Engineer: The target is a YugN-like family protein from Paenibacillus.

Target sequence: MIIENSGLIGLESDLAYLDEAMEKLGFFRGQWEYYRATYDLKLETGSEDYYLRINTRVKEGKLEKPDAILAIEAVYMGRASFPHGLDYETPIPQAQLNTATQRLHQLKEALSA

Starting minibinder: QKLSPTKRAVLINIALDYINAAVEGFDESERQKELKKKVDEGLKGAKTFDEIMERLRKLSEEFKDILTEELLKEILDTWERIKQ

The two are predicted to dock like this:
């Protein structure tokens, strides 16, 4: 499920600040590619796990440097699915969607200061 | 027809997810690292779904051992599911 209206798309931060803000909200680093960093929030239900995923792109610098500038490109959710990441067909339960929405609001406040 | 920056980013991430899952054993090969770099860099200028898929098909020709026709189909199928 792509979340088009999070208010996060295009927000920029240096890597050090972004990592700290994400960690405080329960996100962790997913895939680290050459110009992309992924952040995942795990949303447990007791039987199935869902993820809120945030893609970022390097705008300035390099991904290994704390002063690199990253911009948020995408916010989306899926169900955990081995071996290839997320299942996007299964609907997101309302409780997990509510939690995700609240975390996105908190992240927006942290990056808009 | 142009994809939004968000949809482009999601499509690229789907492709990278499948490429990462194609690792045999526990070690990433140098060819797999090269392919991922070309996917991450080489799609920056592609603006439409068709342009992105065409560039992925060209990379599949160069990296047949990793980015197989079956993997391209899985990328497409996963993309079709998320946009619903």
């Amino acid at each position: 499920m792509i979340i088009e209206n999070s208010g996060l798309i295009g927000l920029e931060s240096d890597l050090a600040y972004l990592d700290e803000a994400m960690e405080k909200l329960g996100f962790f680093r997913g895939q680290w590619e050459y110009y992309r960093a992924t952040y995942d929030l795990k949303l447990e239900t007791g039987s199935e796990d869902y993820y809120l995923r945030i893609n970022t792109r390097v705008k300035e610098g390099k991904l290994e440097k704390p002063d690199a500038i990253l911009a948020i490109e995408a916010v989306y959710m899926g169900r955990a699915s081995f071996p290839h990441g997320l299942d996007y067909e299964t609907p997101i339960p309302q409780a997990q969607l509510n939690t995700a929405t609240q975390r996105l609001h908190q992240l927006k406040e942290a990056l808009s200061a | 027809q142009k994809l939004s920056p968000t949809k482009r980013a999601v499509l690229i991430n789907i492709a990278l997810d499948y490429i990462n899952a194609a690792v045999e054993g526990f070690d990433e090969s140098e060819r797999q690292k090269e392919l991922k770099k070309k996917v991450d860099e080489g799609l920056k200028g592609a603006k439409t779904f068709d342009e992105i898929m065409e560039r992925l098909r060209k990379l599949s020709e160069e990296f047949k051992d990793i980015l197989t026709e079956e993997l391209l189909k899985e990328i497409l199928d996963t993309w079709e599911r998320i946009k619903q």

All structures and binding effects here are computed and would need confirming by experiment.

Binder Ile82, in helix 4, rests against target Ile2 and Tyr88. How does Ile82Asn look for binding?

Analyst: Very poor; predicted binding deteriorates sharply. The mutant cannot be placed on the target with confidence, probably because a polar amide suits that hydrophobic patch badly. The starting design remains the reference, meaning the best design so far.

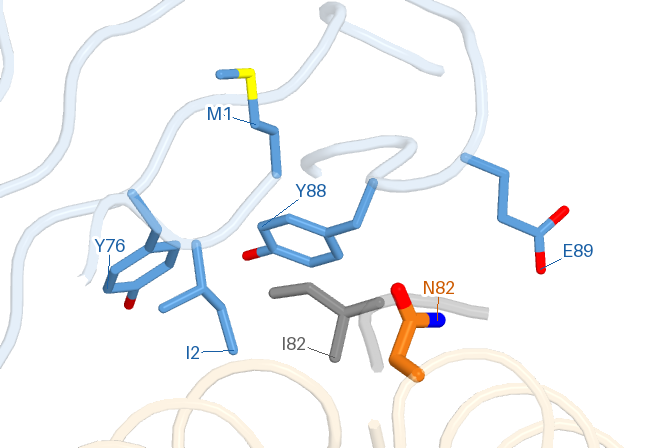
Ile82Asn near target Ile2 and Tyr88, with the old side chain gray, the new one orange and target residues blue. In every panel, a dashed line is a polar contact in that particular model; the text follows the consensus of the predictions, so the two can differ.

Engineer: Binder Lys33, in helix 2, grazes target Tyr34. If Lys33Arg were the only difference, would binding remain the same?

Analyst: No, it is predicted to increase. The arginine finds no lasting partner, and binder Asp17 loses its hydrogen bond to target Gln31, so the contacts don't explain the gain. Lys33Arg joins the reference.

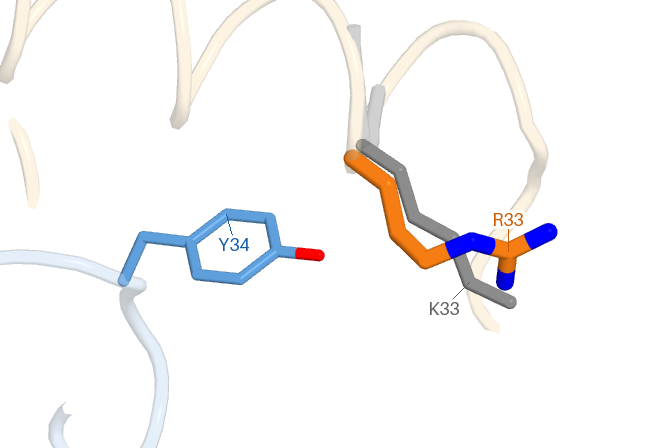
Lys33Arg beside target Tyr34.

Engineer: Binder Tyr18, in helix 1, leans on target His84. Evaluate how Tyr18Leu affects binding.

Analyst: It is expected to underperform the reference. Leucine makes no consistent contact with the target, which suggests that the longer aromatic side chain is needed to reach the histidine.

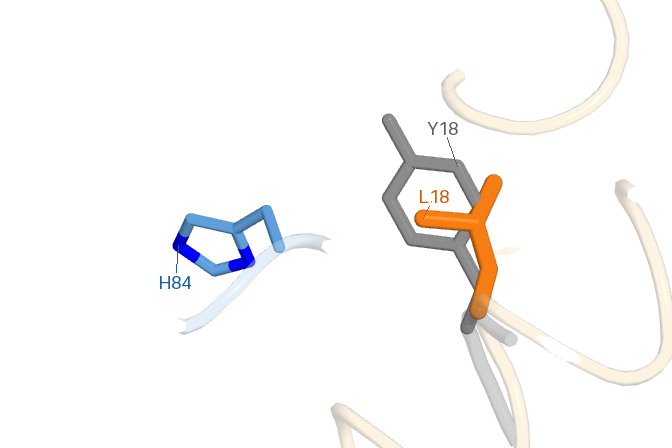
Tyr18Leu beside target His84.

Engineer: In binder helix 1, Thr6 hydrogen-bonds to the backbone of target Glu73 and touches target Ala74, Lys7 brushes target Ile2 and Glu4, and Ala22 has no stable contact. Should Thr6Ile, Lys7Gln and Ala22Ser together be avoided?

Analyst: Yes, predicted binding drops. Binder Ile6 lies against target Glu4, Ile9 and Ala74 but cannot make the hydrogen bond, while the other new residues touch little or nothing. Losing the hydroxyl may matter, though no substitution can be blamed alone.

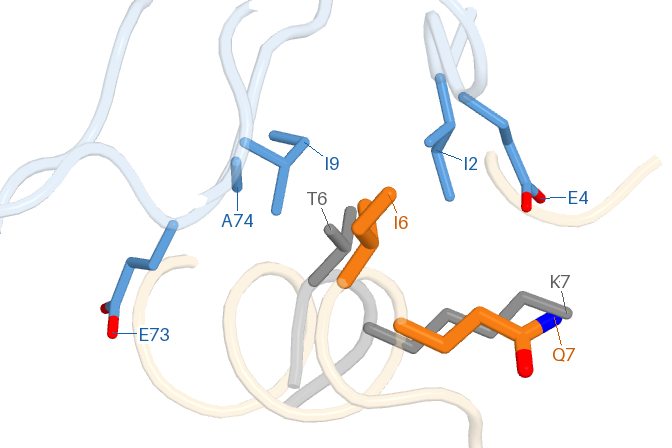
Thr6Ile and Lys7Gln among target Ile2, Glu4, Ile9, Glu73 and Ala74.

Engineer: Binder Asp40, in helix 2, sits against target Tyr35 and Arg36 and hydrogen-bonds to that tyrosine's backbone. How does Asp40Gln look?

Analyst: Very poor; computed binding falls a long way. Glutamine contacts target Glu33 instead and bonds to its backbone. Giving up target Tyr35 is a plausible cause.

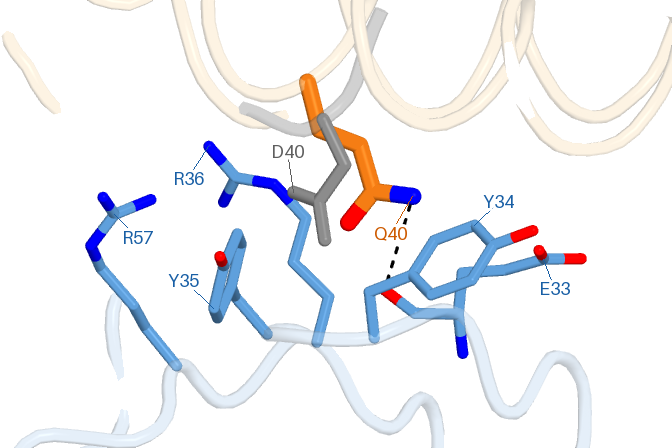
Asp40Gln with target Glu33, Tyr34, Tyr35, Arg36 and Arg57.

Engineer: Take that same aspartate on target Tyr35 and Arg36. If Asp40Arg were the only difference, would binding remain the same?

Analyst: Yes, about the same in the prediction. The binder shifts, and arginine still lies against target Tyr35. Keeping that contact may matter more than keeping a negative charge, though the shift complicates the comparison. The reference retains Asp40.

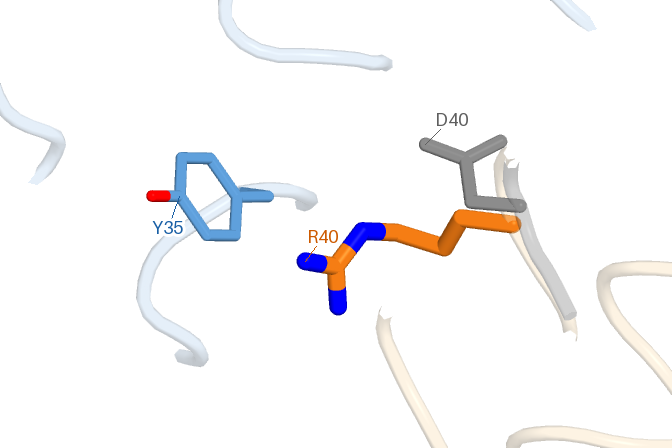
Asp40Arg beside target Tyr35, with the old binder laid onto the new pose.

Engineer: Binder Leu16, in helix 1, only skims target Glu33 and Arg36. Evaluate Leu16Arg.

Analyst: It is predicted to underperform the reference. The arginine forms a salt bridge with target Glu33 but also presses against target Arg36. Repulsion between the positive charges may outweigh the new attraction.

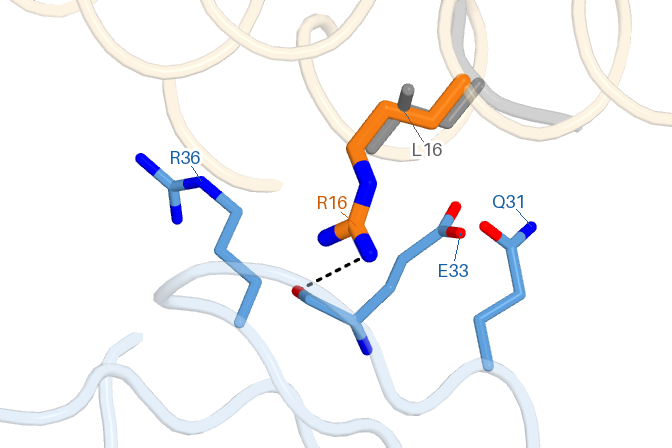
Leu16Arg with target Gln31, Glu33 and Arg36.

Engineer: Binder Asn13, in helix 1, touches target Asn55 and Tyr76, hydrogen-bonding to the latter. Should Asn13Gly be avoided?

Analyst: Yes, modelled binding drops. Glycine hardly reaches those residues, and hydrogen bonds from binder Thr6, Ala9 and Asp40 disappear too. It probably removes a polar anchor and may also loosen the helix.

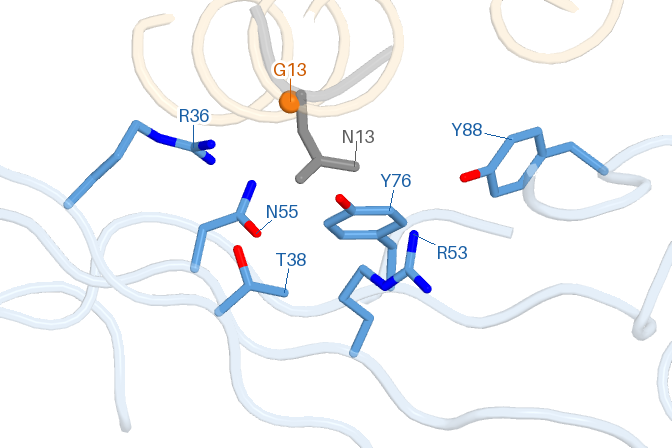
Asn13Gly with target Arg36, Asn55 and Tyr76.

Engineer: Binder Asn20 in helix 1 grazes target Glu33, binder Glu24 in a loop grazes target Pro83, and binder Ile82 meets target Ile2 and Tyr88. How do Asn20Ile, Glu24Met and Ile82Trp look together?

Analyst: Very poor; predicted binding deteriorates greatly. In a shifted pose, isoleucine lies against target Glu33, methionine has no regular partner, and tryptophan keeps the hydrophobic contacts. A nonpolar group beside a charge could hurt, as could tryptophan's bulk, but their effects can't be separated.

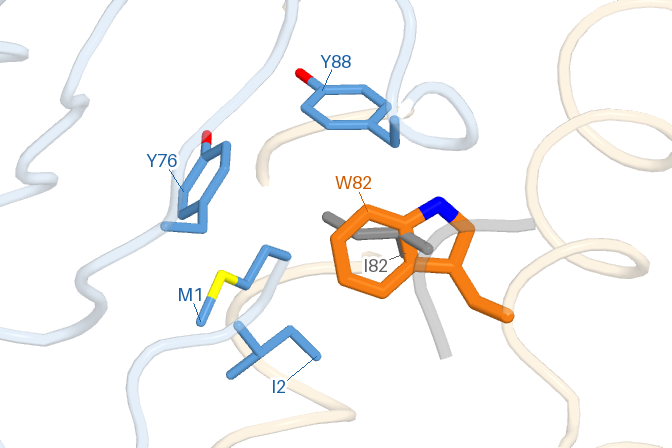
Ile82Trp with target Met1, Ile2, Tyr76 and Tyr88.

Engineer: Binder Lys7 lightly touches target Ile2 and Glu4. If Lys7Gly were the only difference, would binding remain the same?

Analyst: Yes, computed binding is roughly unchanged. Glycine makes no persistent contact, so the lysine apparently contributes little in this pose. The reference keeps Lys7.

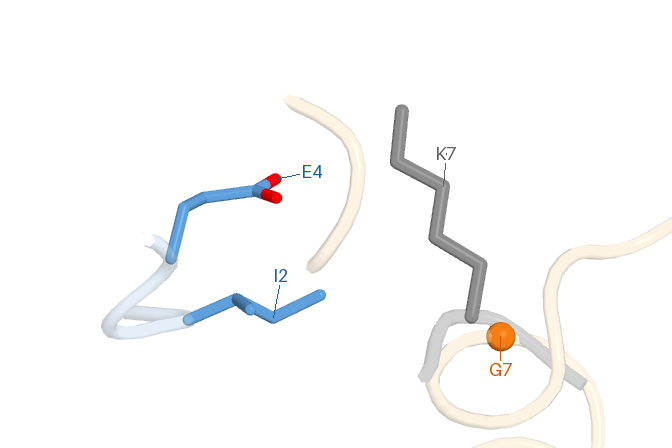
Lys7Gly near target Ile2 and Glu4.

Engineer: Binder Ala9, in helix 1, touches target Glu73 and hydrogen-bonds through its own backbone to target Arg36. Binder Gln32, in helix 2, has no stable contact, and binder Ile82 meets target Ile2 and Tyr88. Evaluate Ala9Arg, Gln32Phe and Ile82Phe together.

Analyst: This mutant is expected to outperform the reference. The pose shifts, and binder Arg9 forms a salt bridge with target Glu73, despite lying near target Arg57. Binder Phe82 keeps the hydrophobic contacts, while Phe32 has no steady partner. The salt bridge may help, but credit belongs to the set, and all three join the reference.

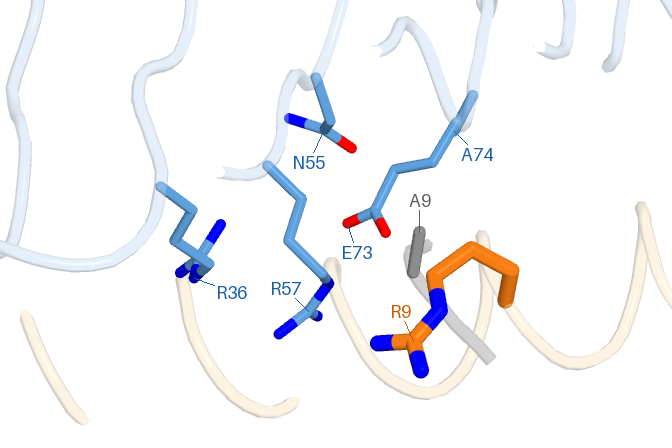
Ala9Arg with target Arg36, Asn55, Arg57, Glu73 and Ala74.

Engineer: Binder Lys7 now rests on target Ile2. Should Lys7Gln be avoided?

Analyst: Yes, predicted binding drops. Glutamine rests on the same isoleucine, so the contacts leave the loss unexplained. Glycine was tolerated here, but in the earlier pose.

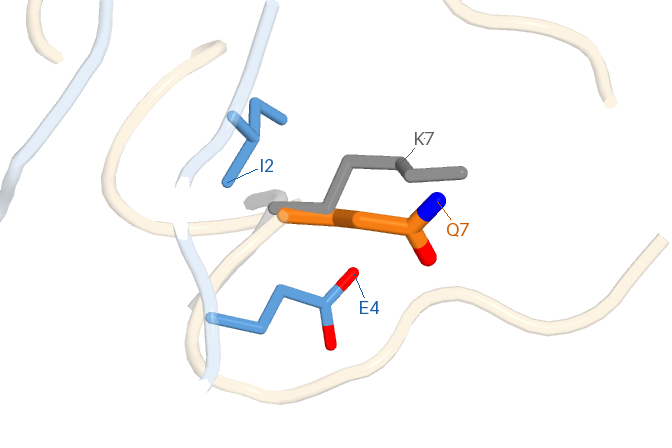
Lys7Gln near target Ile2 and Glu4.

Engineer: Binder Ser4, in a loop, brushes target Glu4, binder Arg9 pairs with target Glu73, and binder Leu16 now lies against target Arg36. How do Ser4Tyr, Arg9Gln and Leu16Arg look together?

Analyst: Very poor; modelled binding deteriorates steeply, and no reliable bound arrangement emerges. Removing the salt bridge while adding the previously unfavorable Leu16Arg could account for it, though each substitution's share is unknown.

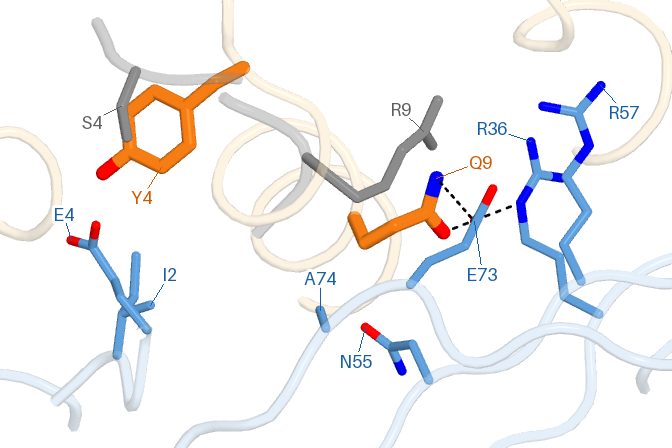
Arg9Gln and Ser4Tyr with target Glu4, Arg36, Arg57 and Glu73.

Engineer: Binder Lys36, in helix 2, forms a salt bridge with target Glu33. If Lys36Tyr were the only difference, would binding remain the same?

Analyst: No, it is predicted to increase. The tyrosine lies along target Glu33, Tyr34, Tyr35 and Arg36, hydrogen-bonding to the glutamate and arginine. A broad ring with a polar tip probably suits this mixed aromatic and charged stretch better than a flexible lysine. Lys36Tyr joins the reference.

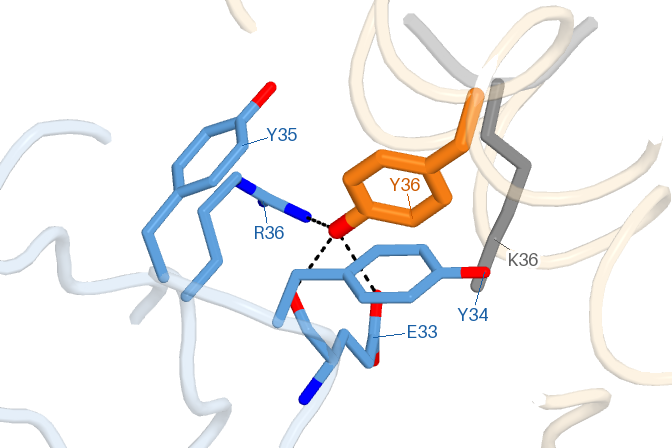
Lys36Tyr with target Glu33, Tyr34, Tyr35 and Arg36.

Engineer: Binder Tyr36 now spans target Glu33 through Arg36. Evaluate Tyr36Asn.

Analyst: It is expected to underperform the reference. Asparagine touches only target Tyr34 and loses the hydrogen bonds. Polarity alone seems insufficient without the ring's reach and surface.

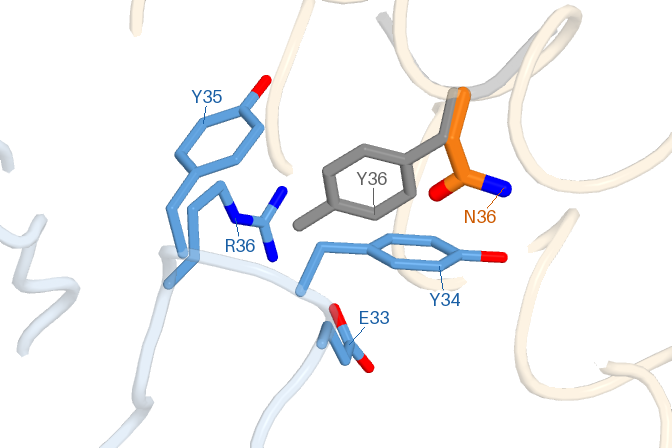
Tyr36Asn with target Glu33, Tyr34, Tyr35 and Arg36.

Engineer: Binder Arg9 lies against target Glu73, close to the like charges of target Arg36 and Arg57. Should Arg9Asn be avoided?

Analyst: Yes, computed binding drops heavily. Asparagine hydrogen-bonds to the backbone of target Glu73 but no longer packs against that residue. A long, positive side chain beside the glutamate appears to be worth the nearby repulsion.

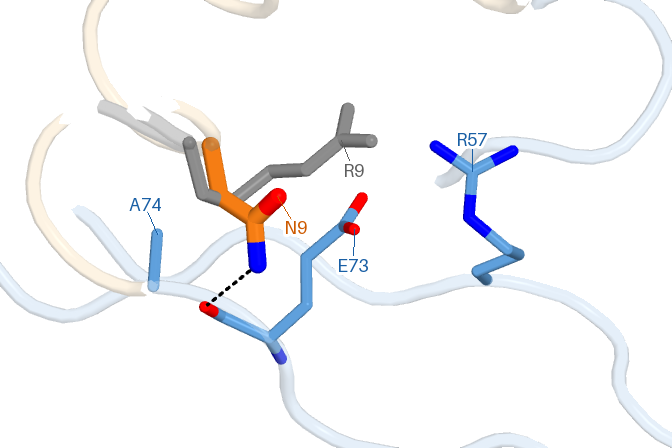
Arg9Asn with target Arg57, Glu73 and Ala74.

Engineer: Binder Val10, in helix 1, nestles against target Ile2 and Tyr76. How does Val10Phe look?

Analyst: Poor; predicted binding deteriorates. Phenylalanine keeps both partners and also reaches target Tyr88, so extra contact is no guarantee of improvement. The ring may crowd a space that valine already fits.

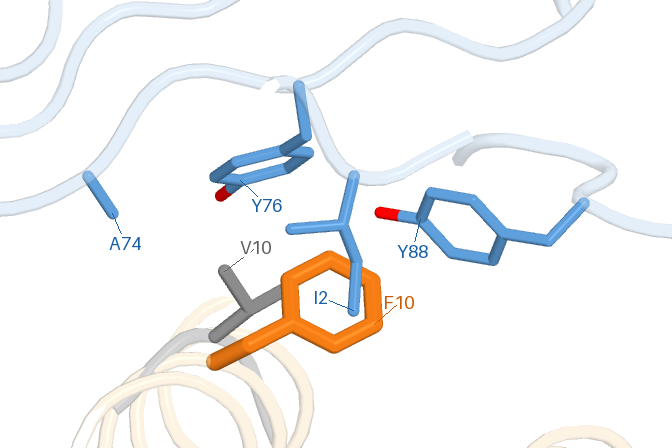
Val10Phe with target Ile2, Ala74, Tyr76 and Tyr88.

Engineer: Which design is best overall?

Analyst: The one carrying Ala9Arg, Gln32Phe, Lys33Arg, Lys36Tyr and Ile82Phe. It is predicted to bind far better than the start, with a confidently modelled interface.

Final sequence: QKLSPTKRRVLINIALDYINAAVEGFDESERFRELYKKVDEGLKGAKTFDEIMERLRKLSEEFKDILTEELLKEILDTWERFKQ

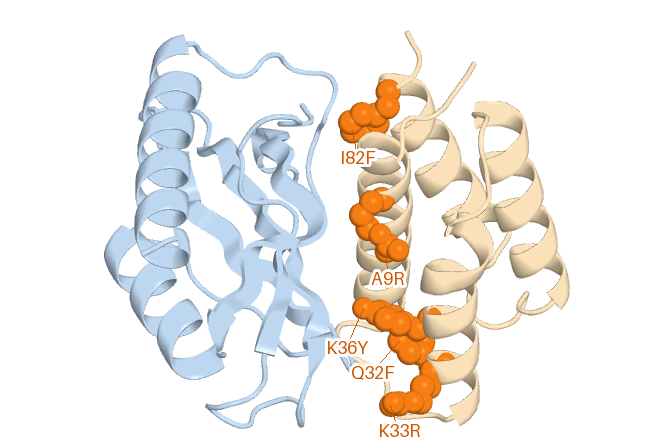
The whole final complex, with the target pale blue, the binder pale orange and side chains that differ from the start as orange spheres.

Engineer: What does this target want from a binder?

Analyst: In binder helix 1, the predictions favor a long, positive Arg9 against target Glu73, a compact hydrophobic Val10 on target Ile2 and Tyr76, and a polar Asn13 bonding to target Arg36, Asn55 and Glu73. They also favor keeping binder Lys7, Leu16 and Tyr18.

In helix 2, they favor Tyr36, whose ring and hydroxyl engage target Glu33 through Arg36, and a residue at 40 that stays against target Tyr35. Binder Phe32 and Arg33 both end up on target Tyr34. In helix 4, position 82 appears to need a hydrophobic side chain, such as phenylalanine or isoleucine, for target Ile2 and Tyr88.

On the binder, the predictions argue against asparagine at 9, 36 or 82, glutamine at 7 or 40, a bulky ring at 10, glycine at 13, and arginine at 16 beside target Arg36.